# A nanobody against a protease inhibitor I42 family protein

The target was a protease inhibitor I42 family protein from Micrococcaceae, possibly a single domain of it.

Target sequence: MINVVAGEMFTVDFRATPSTGYQWSVTGIPDAVELVENRFVPDGPAADPAPRAGAGGTHTFTFLANHNGRIVLHFELKRVWEETGIDHRDVAVTIG

Starting nanobody, numbered sequentially like the target: EVQLVESGGGLVQAGGSLRLSCVASGIIIEYGFMAWYRQPPGNERDWVATIWKTRTFYADSVKGRFTVSRDNAKNTLYLQMNSLEPEDTATYYCWDQTNKIWGQGTLVTVSS

Backbone model:
């Protein structure tokens, strides 16, 4: 459950490993919010920089809350070329 | 210390225009998530407009009439208000979401 007021930005984060071809996406975004940015942020170089492809990270979706209301954001993990996802997440947001 | 100081409010007739300014110190507004809110007399604070990077966002009630902008060299946020209506009467506040800082507000009164 995310609680914000109109005019604020908020984020939804997912773990991701882009080398698998699976990507998170959001569908059916209600008018009460606007998707402002989605980006992948690799895990930082911890004690040892990761030289190999496939390092994990965080896929961050950034939204602006436009209107008061209660909504549900629907996220799906799938490969772009496939019709069916392997994971789904619903995120409830209260604005106001 | 972070401060936001609004100015430019006043009395204007319906259909008129005003430009509000919000001068920031202690932060660099170019990198911030900055917004305008307003509080009508006797009511709660309402969102007006937001600017982040090159993106601008507006409440439905002000779209097409208000324009938010900033001058990074002057570290100043602006709100250009055109076609003002009596319903726009409010104290207008500048907001920095990153630091959770409000300005002191500037009163705009729109007479019919």

All structures and outcomes here were computed predictions, and none was measured in a laboratory.

## W to F at position 52 and F to L at position 57

With W to F at position 52 and F to L at position 57, predicted binding came out far weaker than for the starting design, the first baseline. In the binder's CDR2, W52 had rested against target M9, V36 and E37, and F57 against target E34, V36 and L64. Both replacements reduced the bulk over this partly hydrophobic patch, and the variant could not be placed reliably. Neither could be blamed individually.

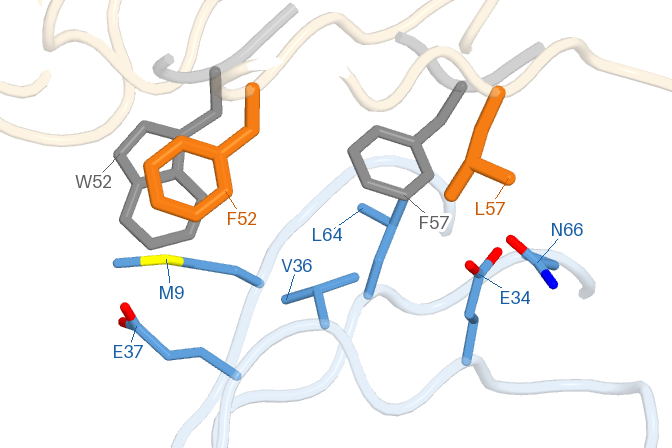
W to F at position 52 and F to L at position 57 near target M9, E34, V36, E37 and L64, with old side chains gray, new ones orange and target residues blue. Throughout, dashed lines are the polar contacts of just the one model drawn; the discussion ignores those that don't recur across predictions.

## W to R at position 52

In silico, affinity with W to R at position 52 declined relative to the baseline. No dependable binding geometry emerged. Although arginine could in principle pair with target E37, a flexible, charged chain was probably a poor substitute for a flat ring against target M9 and V36.

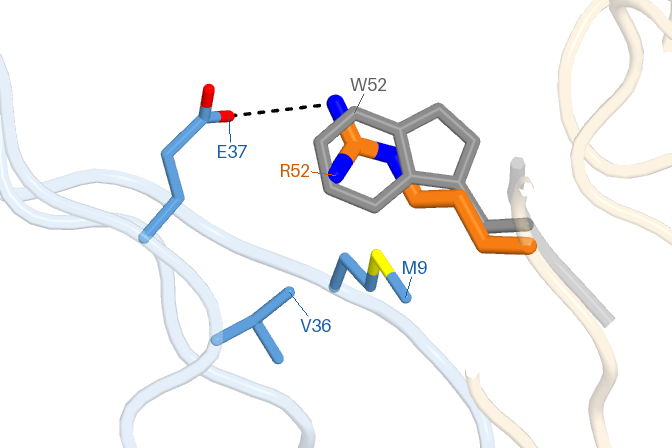
W to R at position 52, beside target M9, V36 and E37.

## W to I at position 52

The model predicted that W to I at position 52 greatly weakened the interface. The complex was again unresolved. Isoleucine is hydrophobic but short and branched, which suggested that covering target M9 and V36 took the right shape as well as a nonpolar surface.

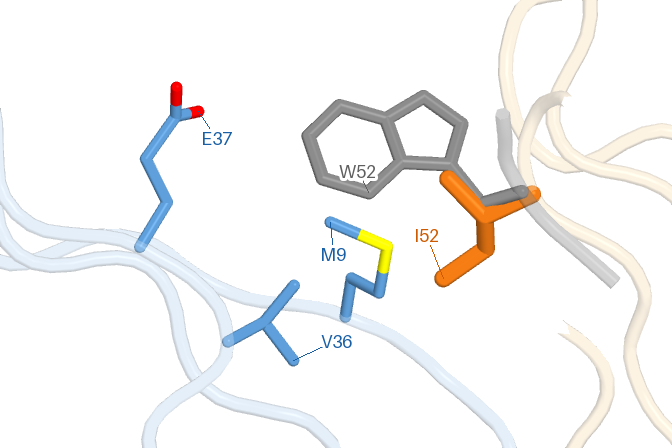
W to I at position 52, with target M9, V36 and E37.

## W to F at position 52

With W to F at position 52 alone, predicted binding was about equal to the baseline, which was retained. F52 still touched target M9 and V36, though no longer E37, so a smaller aromatic ring apparently sufficed. The first variant's loss therefore seemed to stem from L57 or from combining the two replacements.

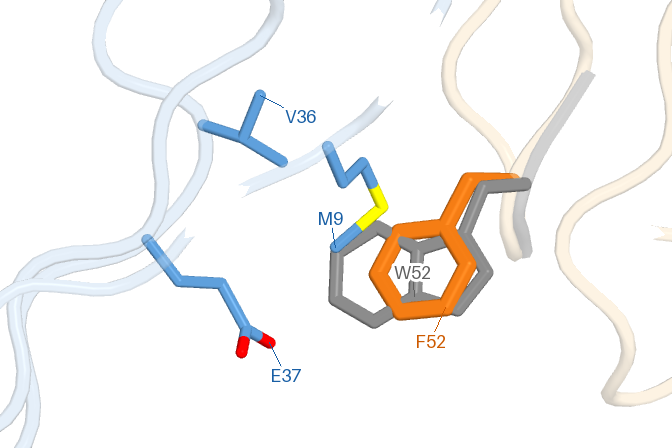
W to F at position 52, near target M9, V36 and E37.

## K to N at position 53

In silico, affinity with K to N at position 53 fell below the baseline. K53, in CDR2, had formed a salt bridge with target E37, whereas the shorter, neutral N53 made no lasting contact. Binder R55 gained packing against target V36, but this apparently did not repay the lost charge pair.

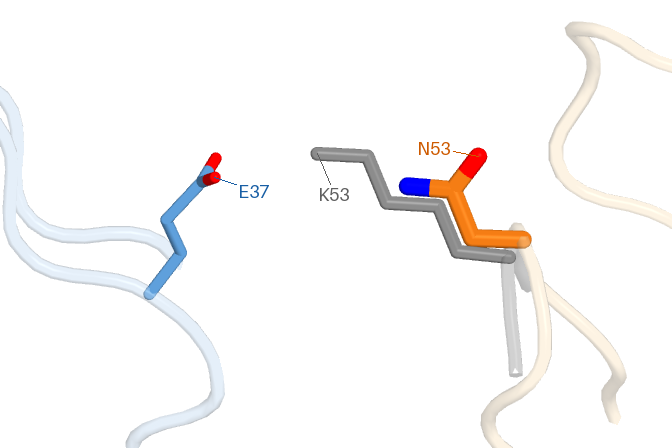
K to N at position 53, opposite target E37.

## G to N at position 32 and F to W at position 57

The model predicted that G to N at position 32 together with F to W at position 57 strengthened the interface. Both were carried forward into a new baseline. Position 32, in CDR1, had no steady contact with the target before or after. W57 kept the contacts with target V36 and L64, reached M9, and formed a hydrogen bond to E34, which a phenylalanine side chain cannot donate. Meanwhile, target M9 lost contact with binder W52 and gained packing from binder Q97, in CDR3.

The visible changes centered on W57, but the gain belonged to the pair, since N32 might have acted through the shape of its loop.

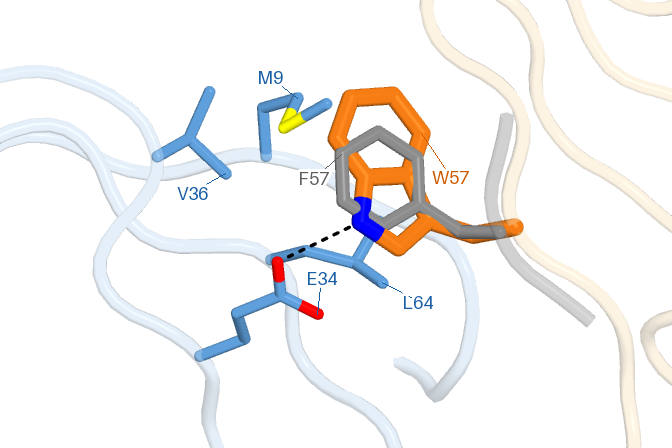
F to W at position 57, among target M9, E34, V36 and L64.

## T to D at position 54 and W to Y at position 57

With T to D at position 54 and W to Y at position 57, predicted binding came out level with the baseline, and neither was kept. Position 54, in CDR2, stayed clear of the target. Y57 lay against target M9, E34, V36 and L64 without the hydrogen bond, while binder W52 regained target M9 and reached T62. The neighboring rings seemed able to share this surface in more than one way.

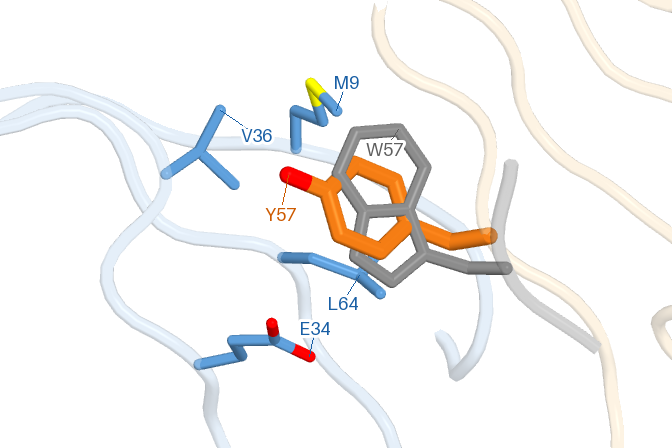
W to Y at position 57, with target M9, E34, V36 and L64.

## F to I at position 33

In silico, affinity with F to I at position 33 improved over the baseline, and this variant became the new one. The CDR1 side chain touched target M9 both before and after. Binder W52 recovered its contact with M9, while binder Q97 gave up its packing there but kept its hydrogen bond to the M9 backbone. The compact isoleucine may have let the methionine settle better among its neighbors.

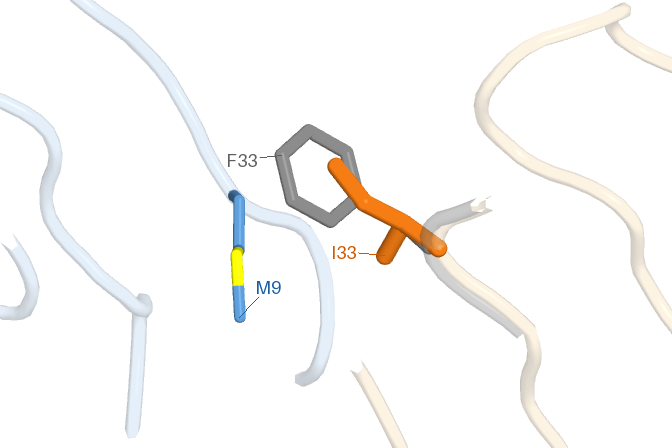
F to I at position 33, against target M9.

## W to D at position 52 and Q to I at position 97

The model predicted that W to D at position 52 with Q to I at position 97 severely weakened the interface. It found no convincing arrangement for the complex. Aspartate put a negative charge where a ring had covered target M9 and V36, close to acidic E37. Binder Q97 had lain against target E8 and hydrogen-bonded to the M9 backbone, and isoleucine has no polar side-chain group. Either change could have been costly.

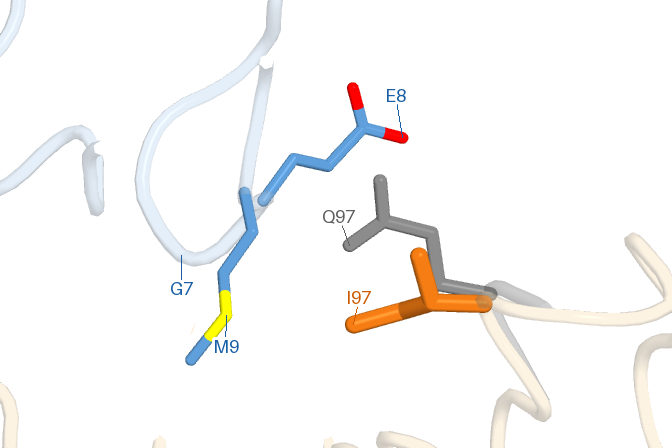
Q to I at position 97, overlaid on the earlier design's pose, near target G7, E8 and M9.

## K to Y at position 53 and Q to Y at position 97

With K to Y at position 53 and Q to Y at position 97, predicted binding came out far below the baseline. The nanobody's placement was uncertain. Y53 lacked the charge for a salt bridge with target E37, and Y97 put a bulky ring where a slender amide had met the target strand at E8 and M9. Their separate effects remained unknown.

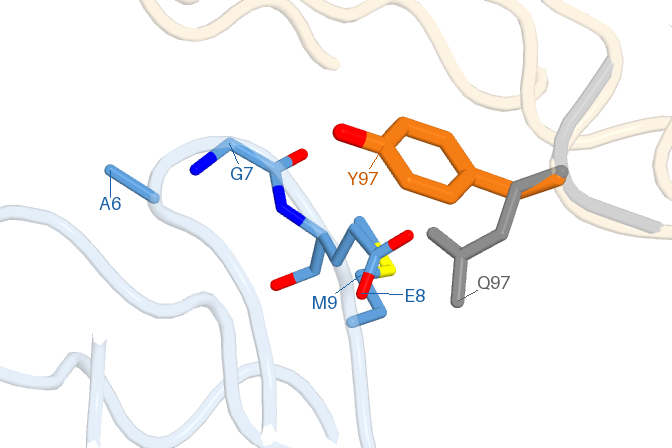
Q to Y at position 97, superimposed on the earlier design's pose, beside target A6, G7, E8 and M9.

## K to L at position 53

In silico, affinity with K to L at position 53 dropped relative to the baseline. The salt bridge to target E37 disappeared, and L53 found no stable contact in its place. Polar asparagine and nonpolar leucine had now both fallen short, suggesting that lysine's positive charge and reach were what mattered.

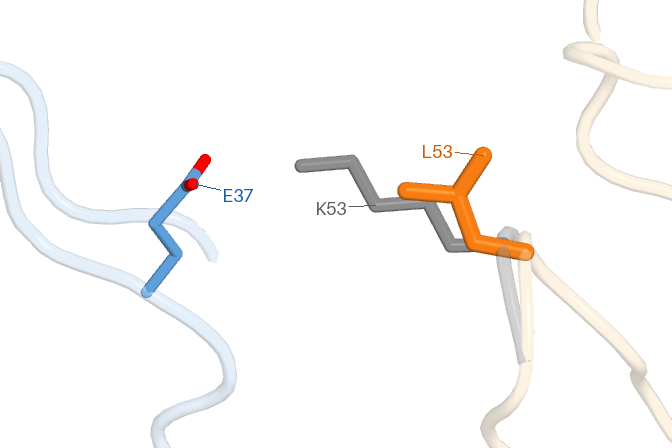
K to L at position 53, near target E37.

## T to Y at position 50

The model predicted that T to Y at position 50 sharply weakened the interface. T50, in CDR2, had hydrogen-bonded to the backbone of target G7 and nestled against L64. The variant yielded no trustworthy complex. Tyrosine also has a hydroxyl, but carries it on a large ring that probably could not fit so near the target's backbone.

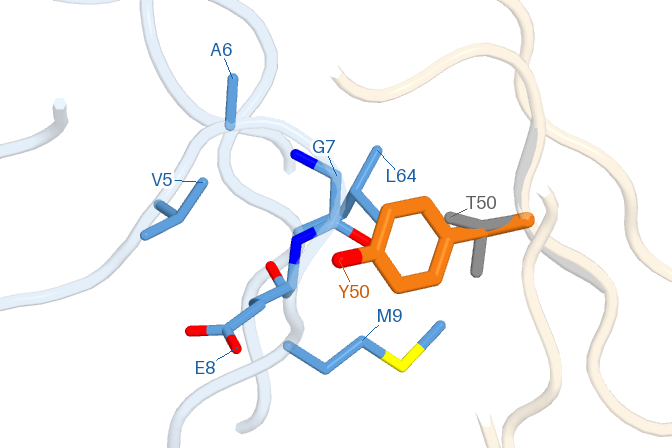
T to Y at position 50, laid onto the earlier design's pose, with target A6, G7, M9 and L64.

## W to G at position 57

With W to G at position 57, predicted binding came out about the same as for the baseline, which stayed in place. G57 only grazed target L64, giving up the contacts with M9 and V36 and the hydrogen bond to E34. Binder R55 also lost its salt bridge to target E34, while binder W52 gained contacts with target E37 and T62.

W52 may have compensated, but the contacts did not fully explain the outcome. A ring at position 57 appeared dispensable in this background, a further reason not to credit W57 alone for the earlier gain.

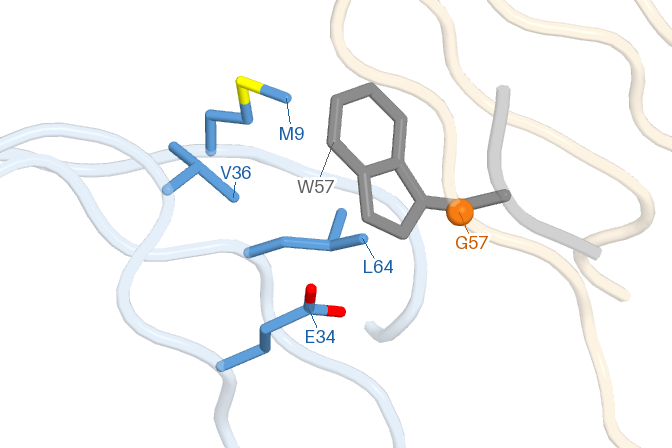
W to G at position 57, near target M9, E34, V36 and L64.

## T to G at position 50

In silico, affinity with T to G at position 50 declined steeply from the baseline. No well-defined complex was obtained. Glycine offered neither a hydroxyl for the backbone of target G7 nor a methyl group for L64. With both a larger and a smaller residue faring poorly, the site seemed to require a close fit.

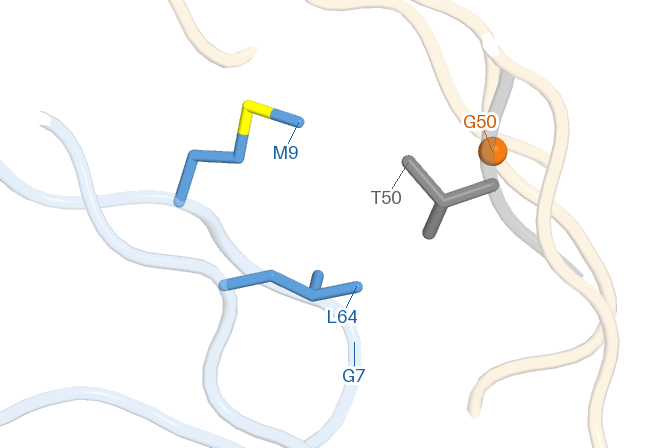
T to G at position 50, beside target G7, M9 and L64.

## I to L at position 33

The model predicted that I to L at position 33 left the interface much weaker. L33 still touched target M9, but the salt bridge between binder K53 and target E37 was lost. Moving the side chain's branch point may have shifted the neighboring CDR2, although the contacts alone did not account for so large a decline.

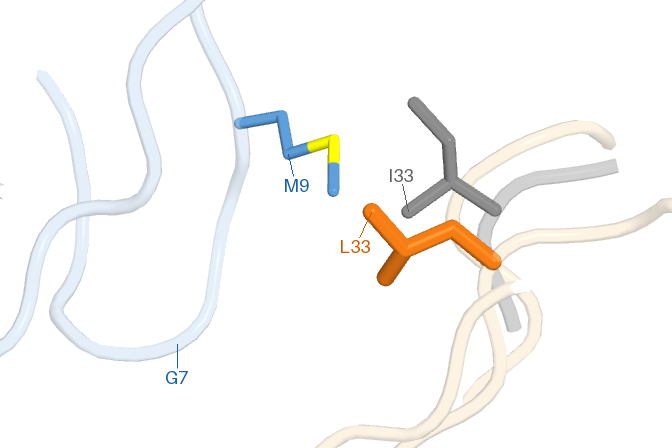
I to L at position 33, with target G7 and M9.

## I to M at position 33

With I to M at position 33, predicted binding came out far weaker than for the baseline. The model could not settle on a binding mode. Methionine, like leucine and the original phenylalanine, is hydrophobic but lacks isoleucine's branch next to the backbone. That compact shape may have been what suited the space beside target M9.

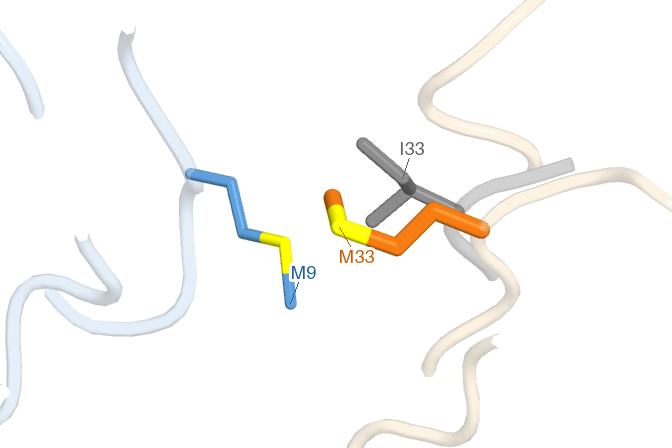
I to M at position 33, next to target M9.

## T to R at position 50 and Q to K at position 97

In silico, affinity with T to R at position 50 and Q to K at position 97 fell far below the baseline. The variant had no credible bound structure. Arginine was probably too long for threonine's site by target G7 and L64. K97 might have paired with target E8, but it displaced the glutamine that bonded to the M9 backbone. The loss could not be divided between them.

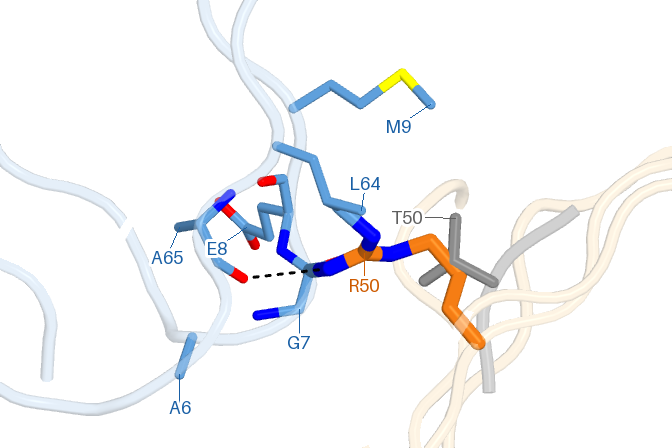
T to R at position 50, set onto the earlier design's pose, near target G7, E8, M9 and L64.

## The final design and the target's preferences

The best design carried G to N at position 32, F to I at position 33 and F to W at position 57. Its predicted binding was far stronger than the start's, with moderate confidence in the modelled interface.

Final sequence: EVQLVESGGGLVQAGGSLRLSCVASGIIIEYNIMAWYRQPPGNERDWVATIWKTRTWYADSVKGRFTVSRDNAKNTLYLQMNSLEPEDTATYYCWDQTNKIWGQGTLVTVSS

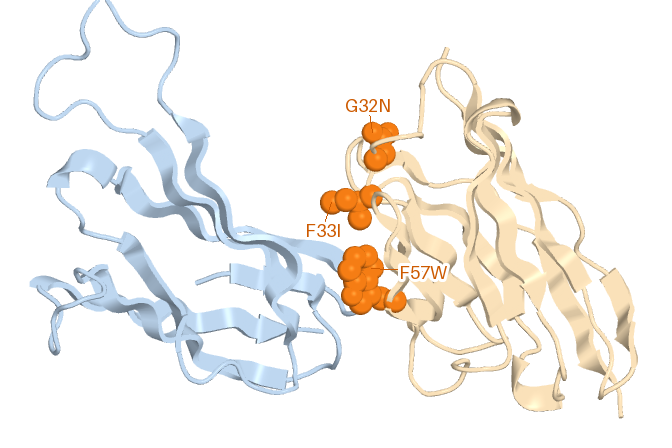
The whole final complex, with the target pale blue, the binder pale orange and the side chains that differ from the start as orange spheres.

The predictions favored close-fitting nonpolar cover for target M9, V36 and L64. That meant isoleucine at binder position 33 and an aromatic ring, tryptophan or phenylalanine, at 52. Position 57 was more permissive, with variants bearing tyrosine or even glycine matching tryptophan.

Around this patch, the predictions favored threonine at binder position 50 for the backbone of target G7, and positively charged lysine at 53 for target E37. Binder Q97 bonded to the backbone of target M9 and seemed worth keeping, though it was never replaced alone. Other binder contacts went untested: R55 with target E34 and the V36 backbone, framework Y37 with the backbone of target A6, and framework W47 with target A6, G7, L64 and N66.

The changes to avoid, by these predictions, were a nonaromatic residue at binder position 52, loss of the charge at 53, a much larger or smaller residue at 50, and leucine or methionine at 33.